Scientist: The target is the putative esterase C31F10.02 from Ascomycota.

Target sequence: MAINSSGTKVLSFVRSVWQDFVNTNGFDAHVVSDIQIISAVPGFVECSLKLQKHHLNRMGNLHGGCIAALTDLGGSLALASRGLFISGVSIDMNQTFLQSGGTLGSSILLHAKCDRLGSNIAFTSVDFLTSSNEVFAKGRHTKFVRNALGDPRNCLDLAED

Starting minibinder: SDDYKDLDPVNGRRRLRLDATTPSGKKYTLKHSFPSGTPISEAISQGMRKLRAKAGDDSYQELKMRLRYRNKKGKLKSYDFVRDAPAKDDN

Predicted starting complex, target first:
Amino acid sequence: MAINSSGTKVLSFVRSVWQDFVNTNGFDAHVVSDIQIISAVPGFVECSLKLQKHHLNRMGNLHGGCIAALTDLGGSLALASRGLFISGVSIDMNQTFLQSGGTLGSSILLHAKCDRLGSNIAFTSVDFLTSSNEVFAKGRHTKFVRNALGDPRNCLDLAED
Amino acid sequence: SDDYKDLDPVNGRRRLRLDATTPSGKKYTLKHSFPSGTPISEAISQGMRKLRAKAGDDSYQELKMRLRYRNKKGKLKSYDFVRDAPAKDDN
């Protein structure tokens, strides 16, 4: 199999950003450490997560707070796919819950998107899908990115081959 | 950045090639044409829906995709990327 270095670079960079989350051992590492980054292109990251008990509310369904955490993380990974090693500071975040996201042992997909990356403000979003590819929730996250754009760990040429 | 250019400017359309190997070992090649304004995430979703219709519910062990575009300097470029199989339900 021959994969050009540009495609490998984007996924590898996004995974290296996730490795930094894990190494920092903060909130994301404790709540959603088993997330799998299965695909990445500039501006779009797909993740997979198998639901465990700590993702669930008292009724055994995917917790709304976990969806909020995944909205935050997904937005950061989408910005990473544009070459940002850090993603900046939250301005606004919201979620819309359309139907149940599943129960213990169910798998979900995240479709994380960088909707816009400006010099100060970035707009990101995540669609949450069941294993049958039905959207069950949507999240949006607006971030202030001016300082993030200046980070020396950035790889802003990911999209240029 | 995301300044993809139309690979087929006469028609105003772009192409995404998907090469898939299913868990059962079957191989598919699919080409998906889409209007030049389509966000890359939507083009991938459209291509994946076509592939699922063809291959059924099989999880893919490996999926390779190629997007053709022109960069800001006018050079024809390709993005080749992979999609790993998602996690399976326990049930």

Colleague: All structures and outcomes here are computed predictions, not assay measurements.

Scientist: What does Tyr69→Pro do? This tyrosine, in the binder's third strand, grazes the target's Asp161.

Colleague: It is predicted to improve binding greatly and becomes the template, our best design so far. Proline makes no lasting contact, but the binder shifts: its Ser41 hydrogen-bonds to the target's Cys114 backbone and Asp115, and its Glu42 pairs with Lys113. These bonds may outweigh the contacts lost at the target's Ser39, Val41 and Phe44.

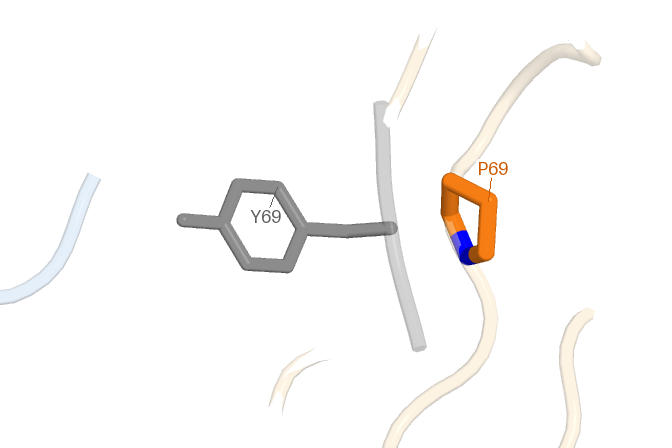
Tyr69→Pro, with the old side chain gray and the new one orange; target residues, blue in close-ups, are too distant to appear. The close-ups each come from a single predicted structure, whose polar contacts are dashed; some don't hold up in repeat predictions, and the text doesn't count them.

Scientist: And Gln61→Leu + Ala87→Val? Gln61 is in a loop with no steady target contact, while Ala87, in the binder's tail, hydrogen-bonds through its backbone to the target's Ser48 and Ser107.

Colleague: The pair is predicted to impair binding severely. Leu61 makes no contact either. Val87 rests against the target's Lys50 but loses the Ser48 bond, and the binder's Lys88 lets go of Ser107. A branched side chain may disturb the tail's fit, though either change could be responsible.

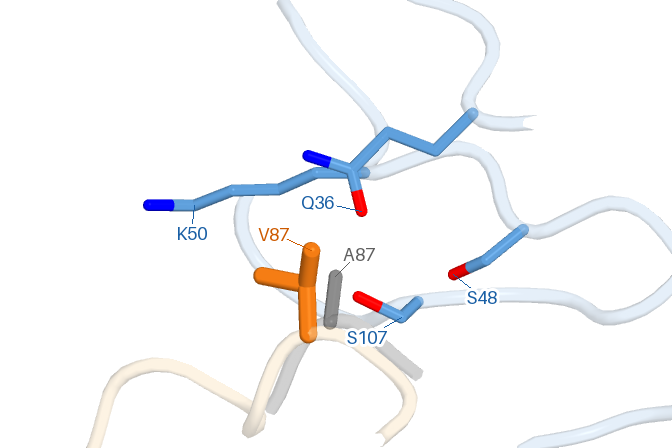
Ala87→Val with the target's Gln36, Ser48, Lys50 and Ser107.

Scientist: What about Asp84→Glu? This tail aspartate forms a salt bridge with the target's Arg15, and lies against Ile38 with a backbone hydrogen bond.

Colleague: Predicted binding holds steady, so the template stays. Glutamate keeps all three interactions, suggesting room for a longer acid.

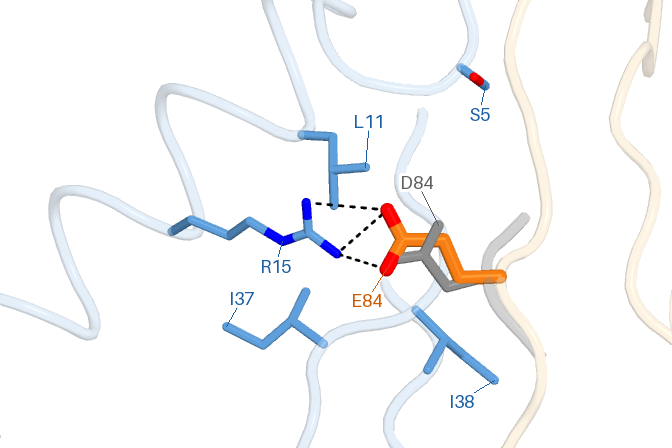
Asp84→Glu with the target's Leu11, Arg15, Ile37 and Ile38.

Scientist: Take Ala53→Leu + Asp90→His. Ala53, in the binder's second helix, brushes the target's Asn133. Asp90, in the tail, has a salt bridge to the target's Lys50 and a backbone bond to Gly105.

Colleague: This variant is predicted to impair binding sharply. Leu53 still only brushes Asn133, while His90 loses its hold and the binder's Ala87 loses both backbone bonds. Removing the negative charge plausibly unfastens the tail, although the two changes aren't separated.

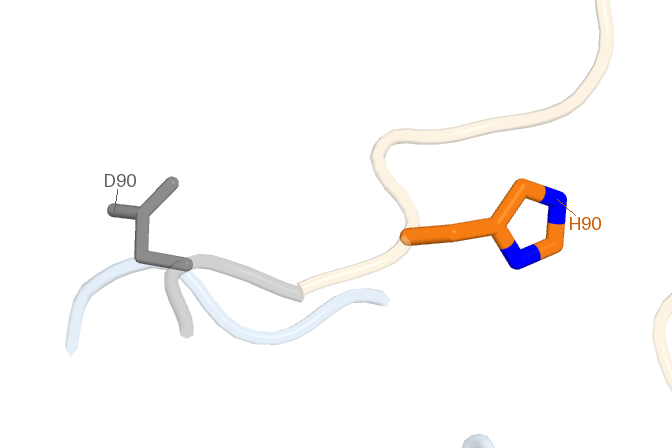
Close-up of Asp90→His.

Scientist: How does Lys77→Asn fare? The lysine, in the binder's fourth strand, leans on the target's Asp161.

Colleague: No real difference is predicted. Asparagine drops that contact, which apparently contributes little.

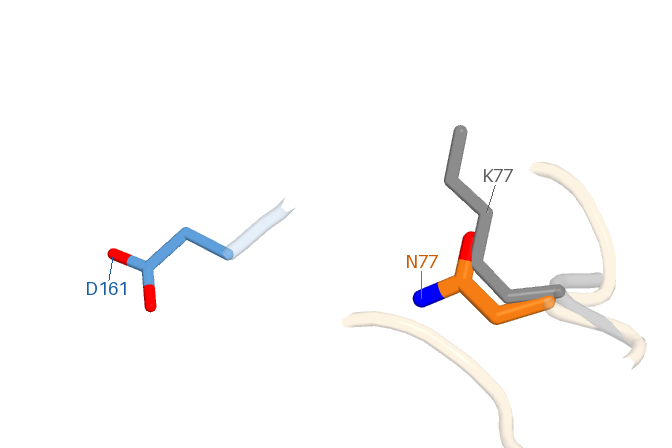
Lys77→Asn with the target's Asp161.

Scientist: And Ala53→Asp, at the alanine that skims the target's Asn133?

Colleague: Computed binding is about level, and the template stands. Aspartate gains a hydrogen bond to Asn133, but that may merely replace bonds to water.

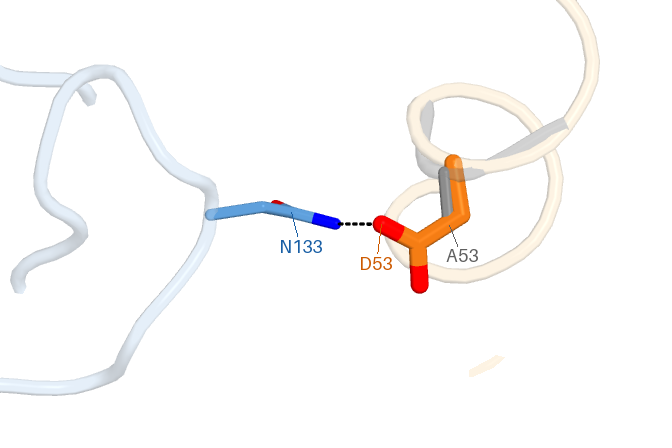
Ala53→Asp with the target's Asn133.

Scientist: What happens with Met48→Gly + Arg49→His, both in the second helix? Met48 sits against the target's Phe44, and Arg49 hydrogen-bonds with Asn133.

Colleague: They are predicted to impair binding drastically. No reliable placement emerges, so new contacts can't be described. Glycine removes a hydrophobic side chain and tends to loosen helices, while histidine lacks arginine's reach. Either could matter.

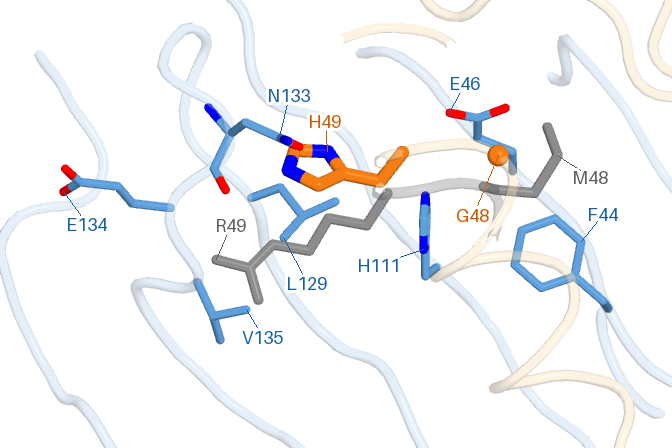
Met48→Gly + Arg49→His laid onto the template's pose, with the target's Phe44, His111, Leu129 and Asn133.

Scientist: Consider Ser45→Val + Tyr79→Lys. Ser45, in that helix, nestles among the target's Phe44, His111 and Lys113, hydrogen-bonding to His111. Tyr79, in the fourth strand, rests on the target's Pro42.

Colleague: Together they are predicted to impair binding heavily. The binder docks differently, with Val45 against the target's Phe27 and Gly65, and Lys79 disengaged. Losing a small hydrogen-bonding side chain, an aromatic ring, or both may make the earlier site less favorable.

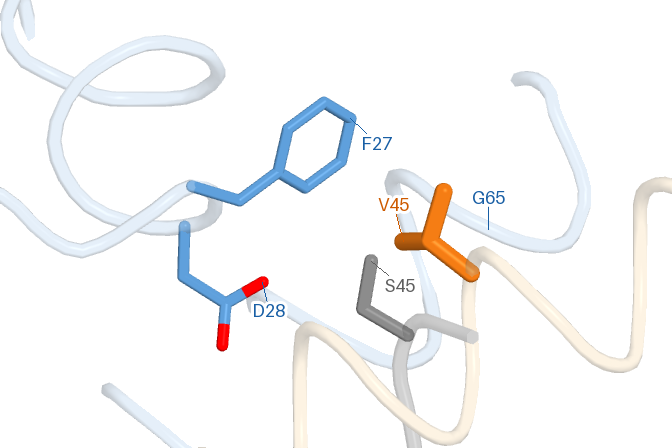
Ser45→Val with the target's Phe27, Asp28 and Gly65.

Scientist: What of Ser78→Thr, at a fourth-strand position with no stable target contact?

Colleague: Predicted binding is essentially unchanged. Threonine only grazes the target's Asn4, probably too lightly to matter.

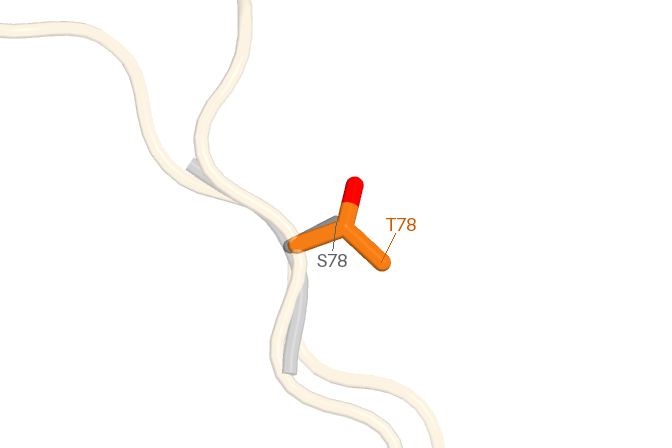
Close-up of Ser78→Thr.

Scientist: And Glu62→Pro + Pro69→Tyr, which alters a loop and restores the starting tyrosine? Neither old residue steadily touches the target.

Colleague: These are predicted to improve binding, and both enter the template. Neither new residue holds the target either. Elsewhere, the binder's Pro39 meets the target's Asp115, Leu67 replaces Met65 against the target's Val41, and Lys77 pairs with the target's Glu160. Proline might stiffen the loop, but the contacts give no direct explanation.

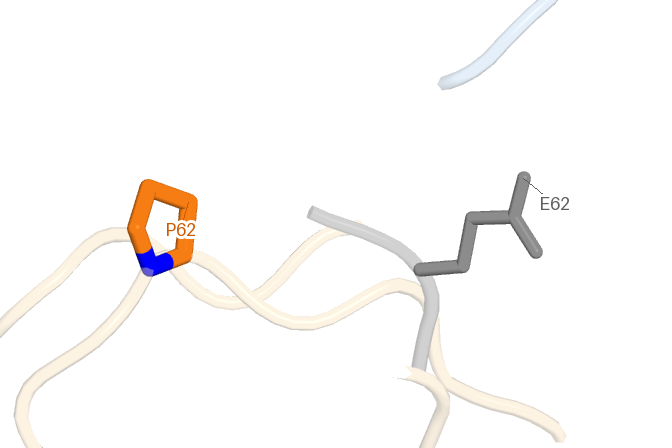
Close-up of Glu62→Pro.

Scientist: How about Pro39→Ala? This proline, just before the second helix, presses against the target's Asp115.

Colleague: The prediction hardly moves. Alanine makes only faint contact, and the binder's Lys77 loses its salt bridge, so neither interaction looks essential.

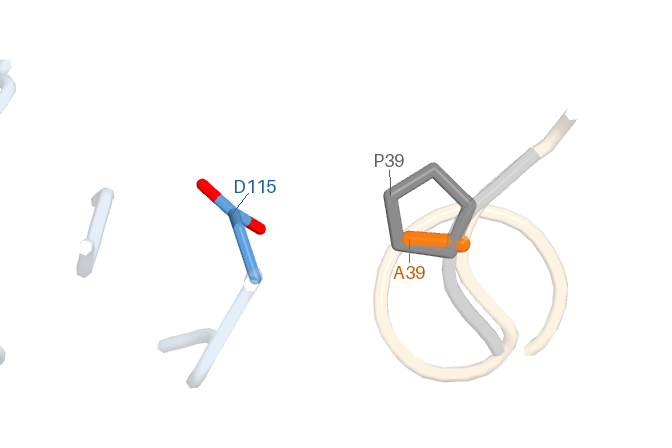
Pro39→Ala with the target's Asp115.

Scientist: What does Lys72→Ile + Lys77→Ser do? Lys72 is in a loop without steady contact, and Lys77 has that bridge to the target's Glu160.

Colleague: Binding is predicted to stay much the same. Ile72 skims the target's Asp161 and Ser77 its Ile3. The bridge again seems dispensable, perhaps because it involves the target's chain end, which could be mobile.

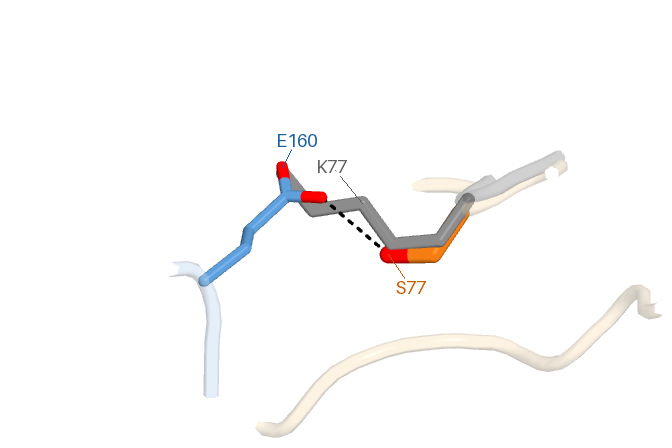
Lys77→Ser with the target's Glu160.

Scientist: And Arg49→Leu + Tyr60→Asn? Arg49 hydrogen-bonds with the target's Asn133, and the loop residue Tyr60 just reaches its Ser131.

Colleague: This pair is predicted to be neutral. Leu49 settles against the target's His111, Leu129 and Asn133, while Asn60 loses contact. Nonpolar packing may compensate for the lost hydrogen bonds, so position 49 seems not to require arginine.

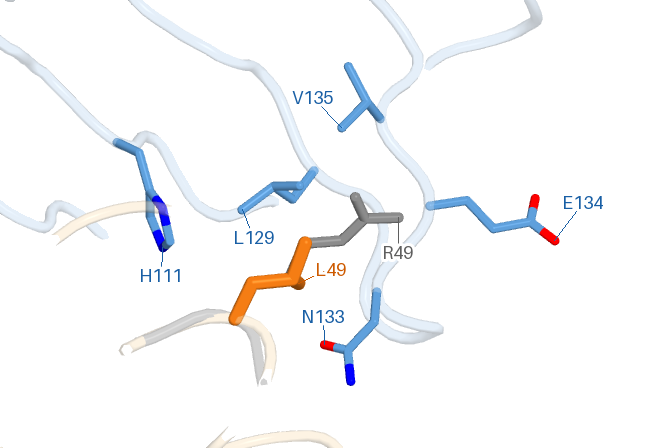
Arg49→Leu with the target's His111, Leu129, Asn133 and Val135.

Scientist: What about Glu42→Gln + Ile44→Val in the second helix? Glu42 pairs with the target's Lys113 but lies near the similarly charged Asp127. Ile44 covers the target's Val41 and Phe44.

Colleague: Modelled binding is comparable. Gln42 hydrogen-bonds to the target's Asp115, and Val44 retains only Phe44. Glutamine gives up both an attraction and a repulsion, which may roughly cancel.

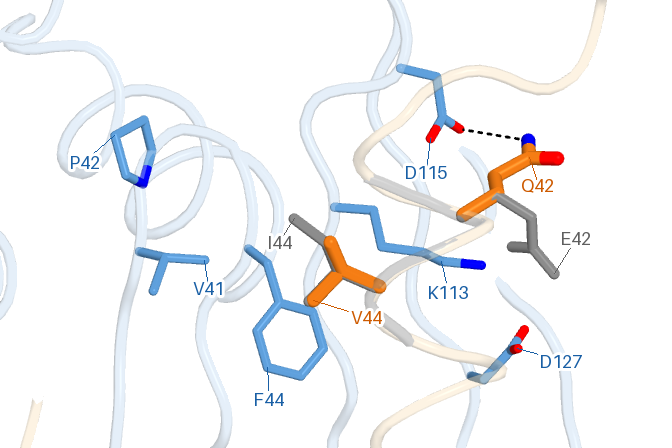
Glu42→Gln + Ile44→Val with the target's Val41, Phe44, Lys113, Asp115 and Asp127.

Scientist: And Ile40→Val, where that helix lightly touches the target's Asp161?

Colleague: It leaves predicted binding about where it was. The shorter valine loses a contact that was probably marginal.

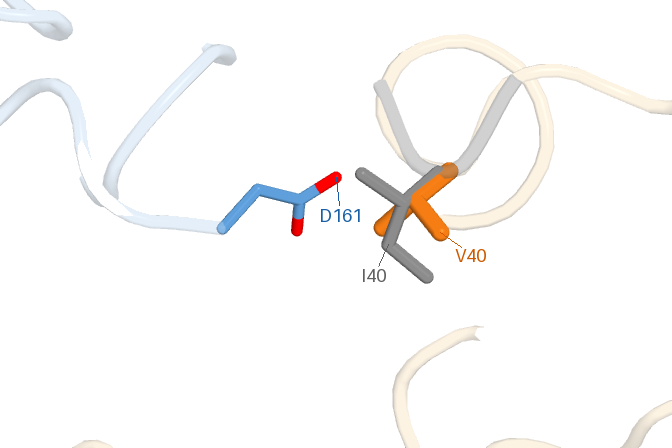
Ile40→Val with the target's Asp161.

Scientist: What does Ser41→Ala do? This helix serine rests on the target's Lys113 and hydrogen-bonds to its Cys114 backbone and Asp115.

Colleague: No appreciable effect is predicted. Alanine keeps the Lys113 contact and loses both bonds. They appear optional in this template, which casts doubt on them as the reason for the first variant's gain.

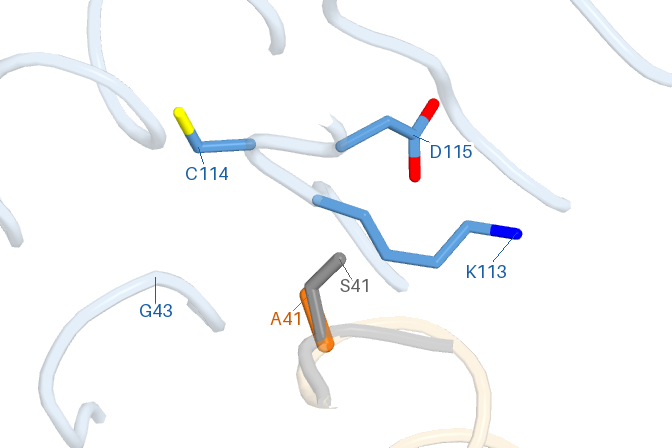
Ser41→Ala with the target's Gly43, Lys113, Cys114 and Asp115.

Scientist: Which design is best overall?

Colleague: The template from Glu62→Pro + Pro69→Tyr, with a confidently modelled interface. Since Tyr69 is restored, Glu62→Pro is its only difference from the start, and that change is predicted to improve binding greatly, apparently indirectly.

Final sequence: SDDYKDLDPVNGRRRLRLDATTPSGKKYTLKHSFPSGTPISEAISQGMRKLRAKAGDDSYQPLKMRLRYRNKKGKLKSYDFVRDAPAKDDN

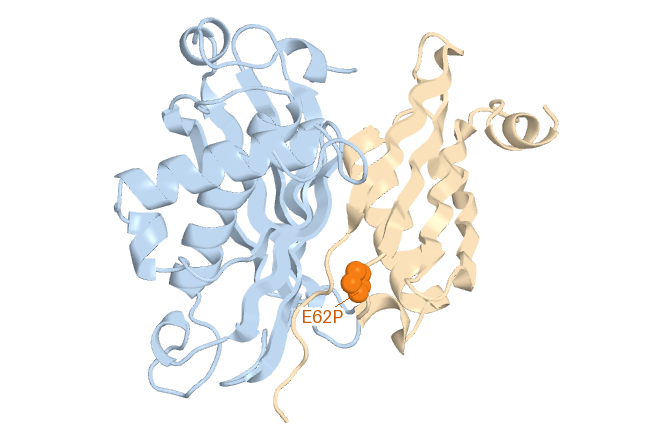
The final complex, with the target pale blue, the binder pale orange and the changed side chain as orange spheres.

Scientist: So what does this target want from a binder?

Colleague: The predictions favor a helix, a strand and a tail gripping together, with proline at binder position 62 away from the contacts.

On the helix, hydrophobic residues at 44 and 48 cover the target's Phe44, small polar Ser45 bonds to His111, and Arg52 reaches the target's Thr130, Ser131 and Asn133. Position 41 accepts serine or alanine, 42 glutamate or glutamine, and 49 arginine or leucine. On the strand, aromatic Tyr79 and Phe81 cover the target's Val41, and Arg83 pairs with its Glu46, though positions 52, 81 and 83 were never varied.

In the tail, the predictions favor acids at 84 and 90, facing the target's Arg15 and Lys50, and a small residue at 87 whose backbone bonds to Ser48 and Ser107.

They disfavor Gln61→Leu + Ala87→Val, Ala53→Leu + Asp90→His, Met48→Gly + Arg49→His and Ser45→Val + Tyr79→Lys. Each pair disturbs the tail or helix contacts, although no single change can take the blame. Contacts with the target's Glu160 and Asp161 appear to offer little.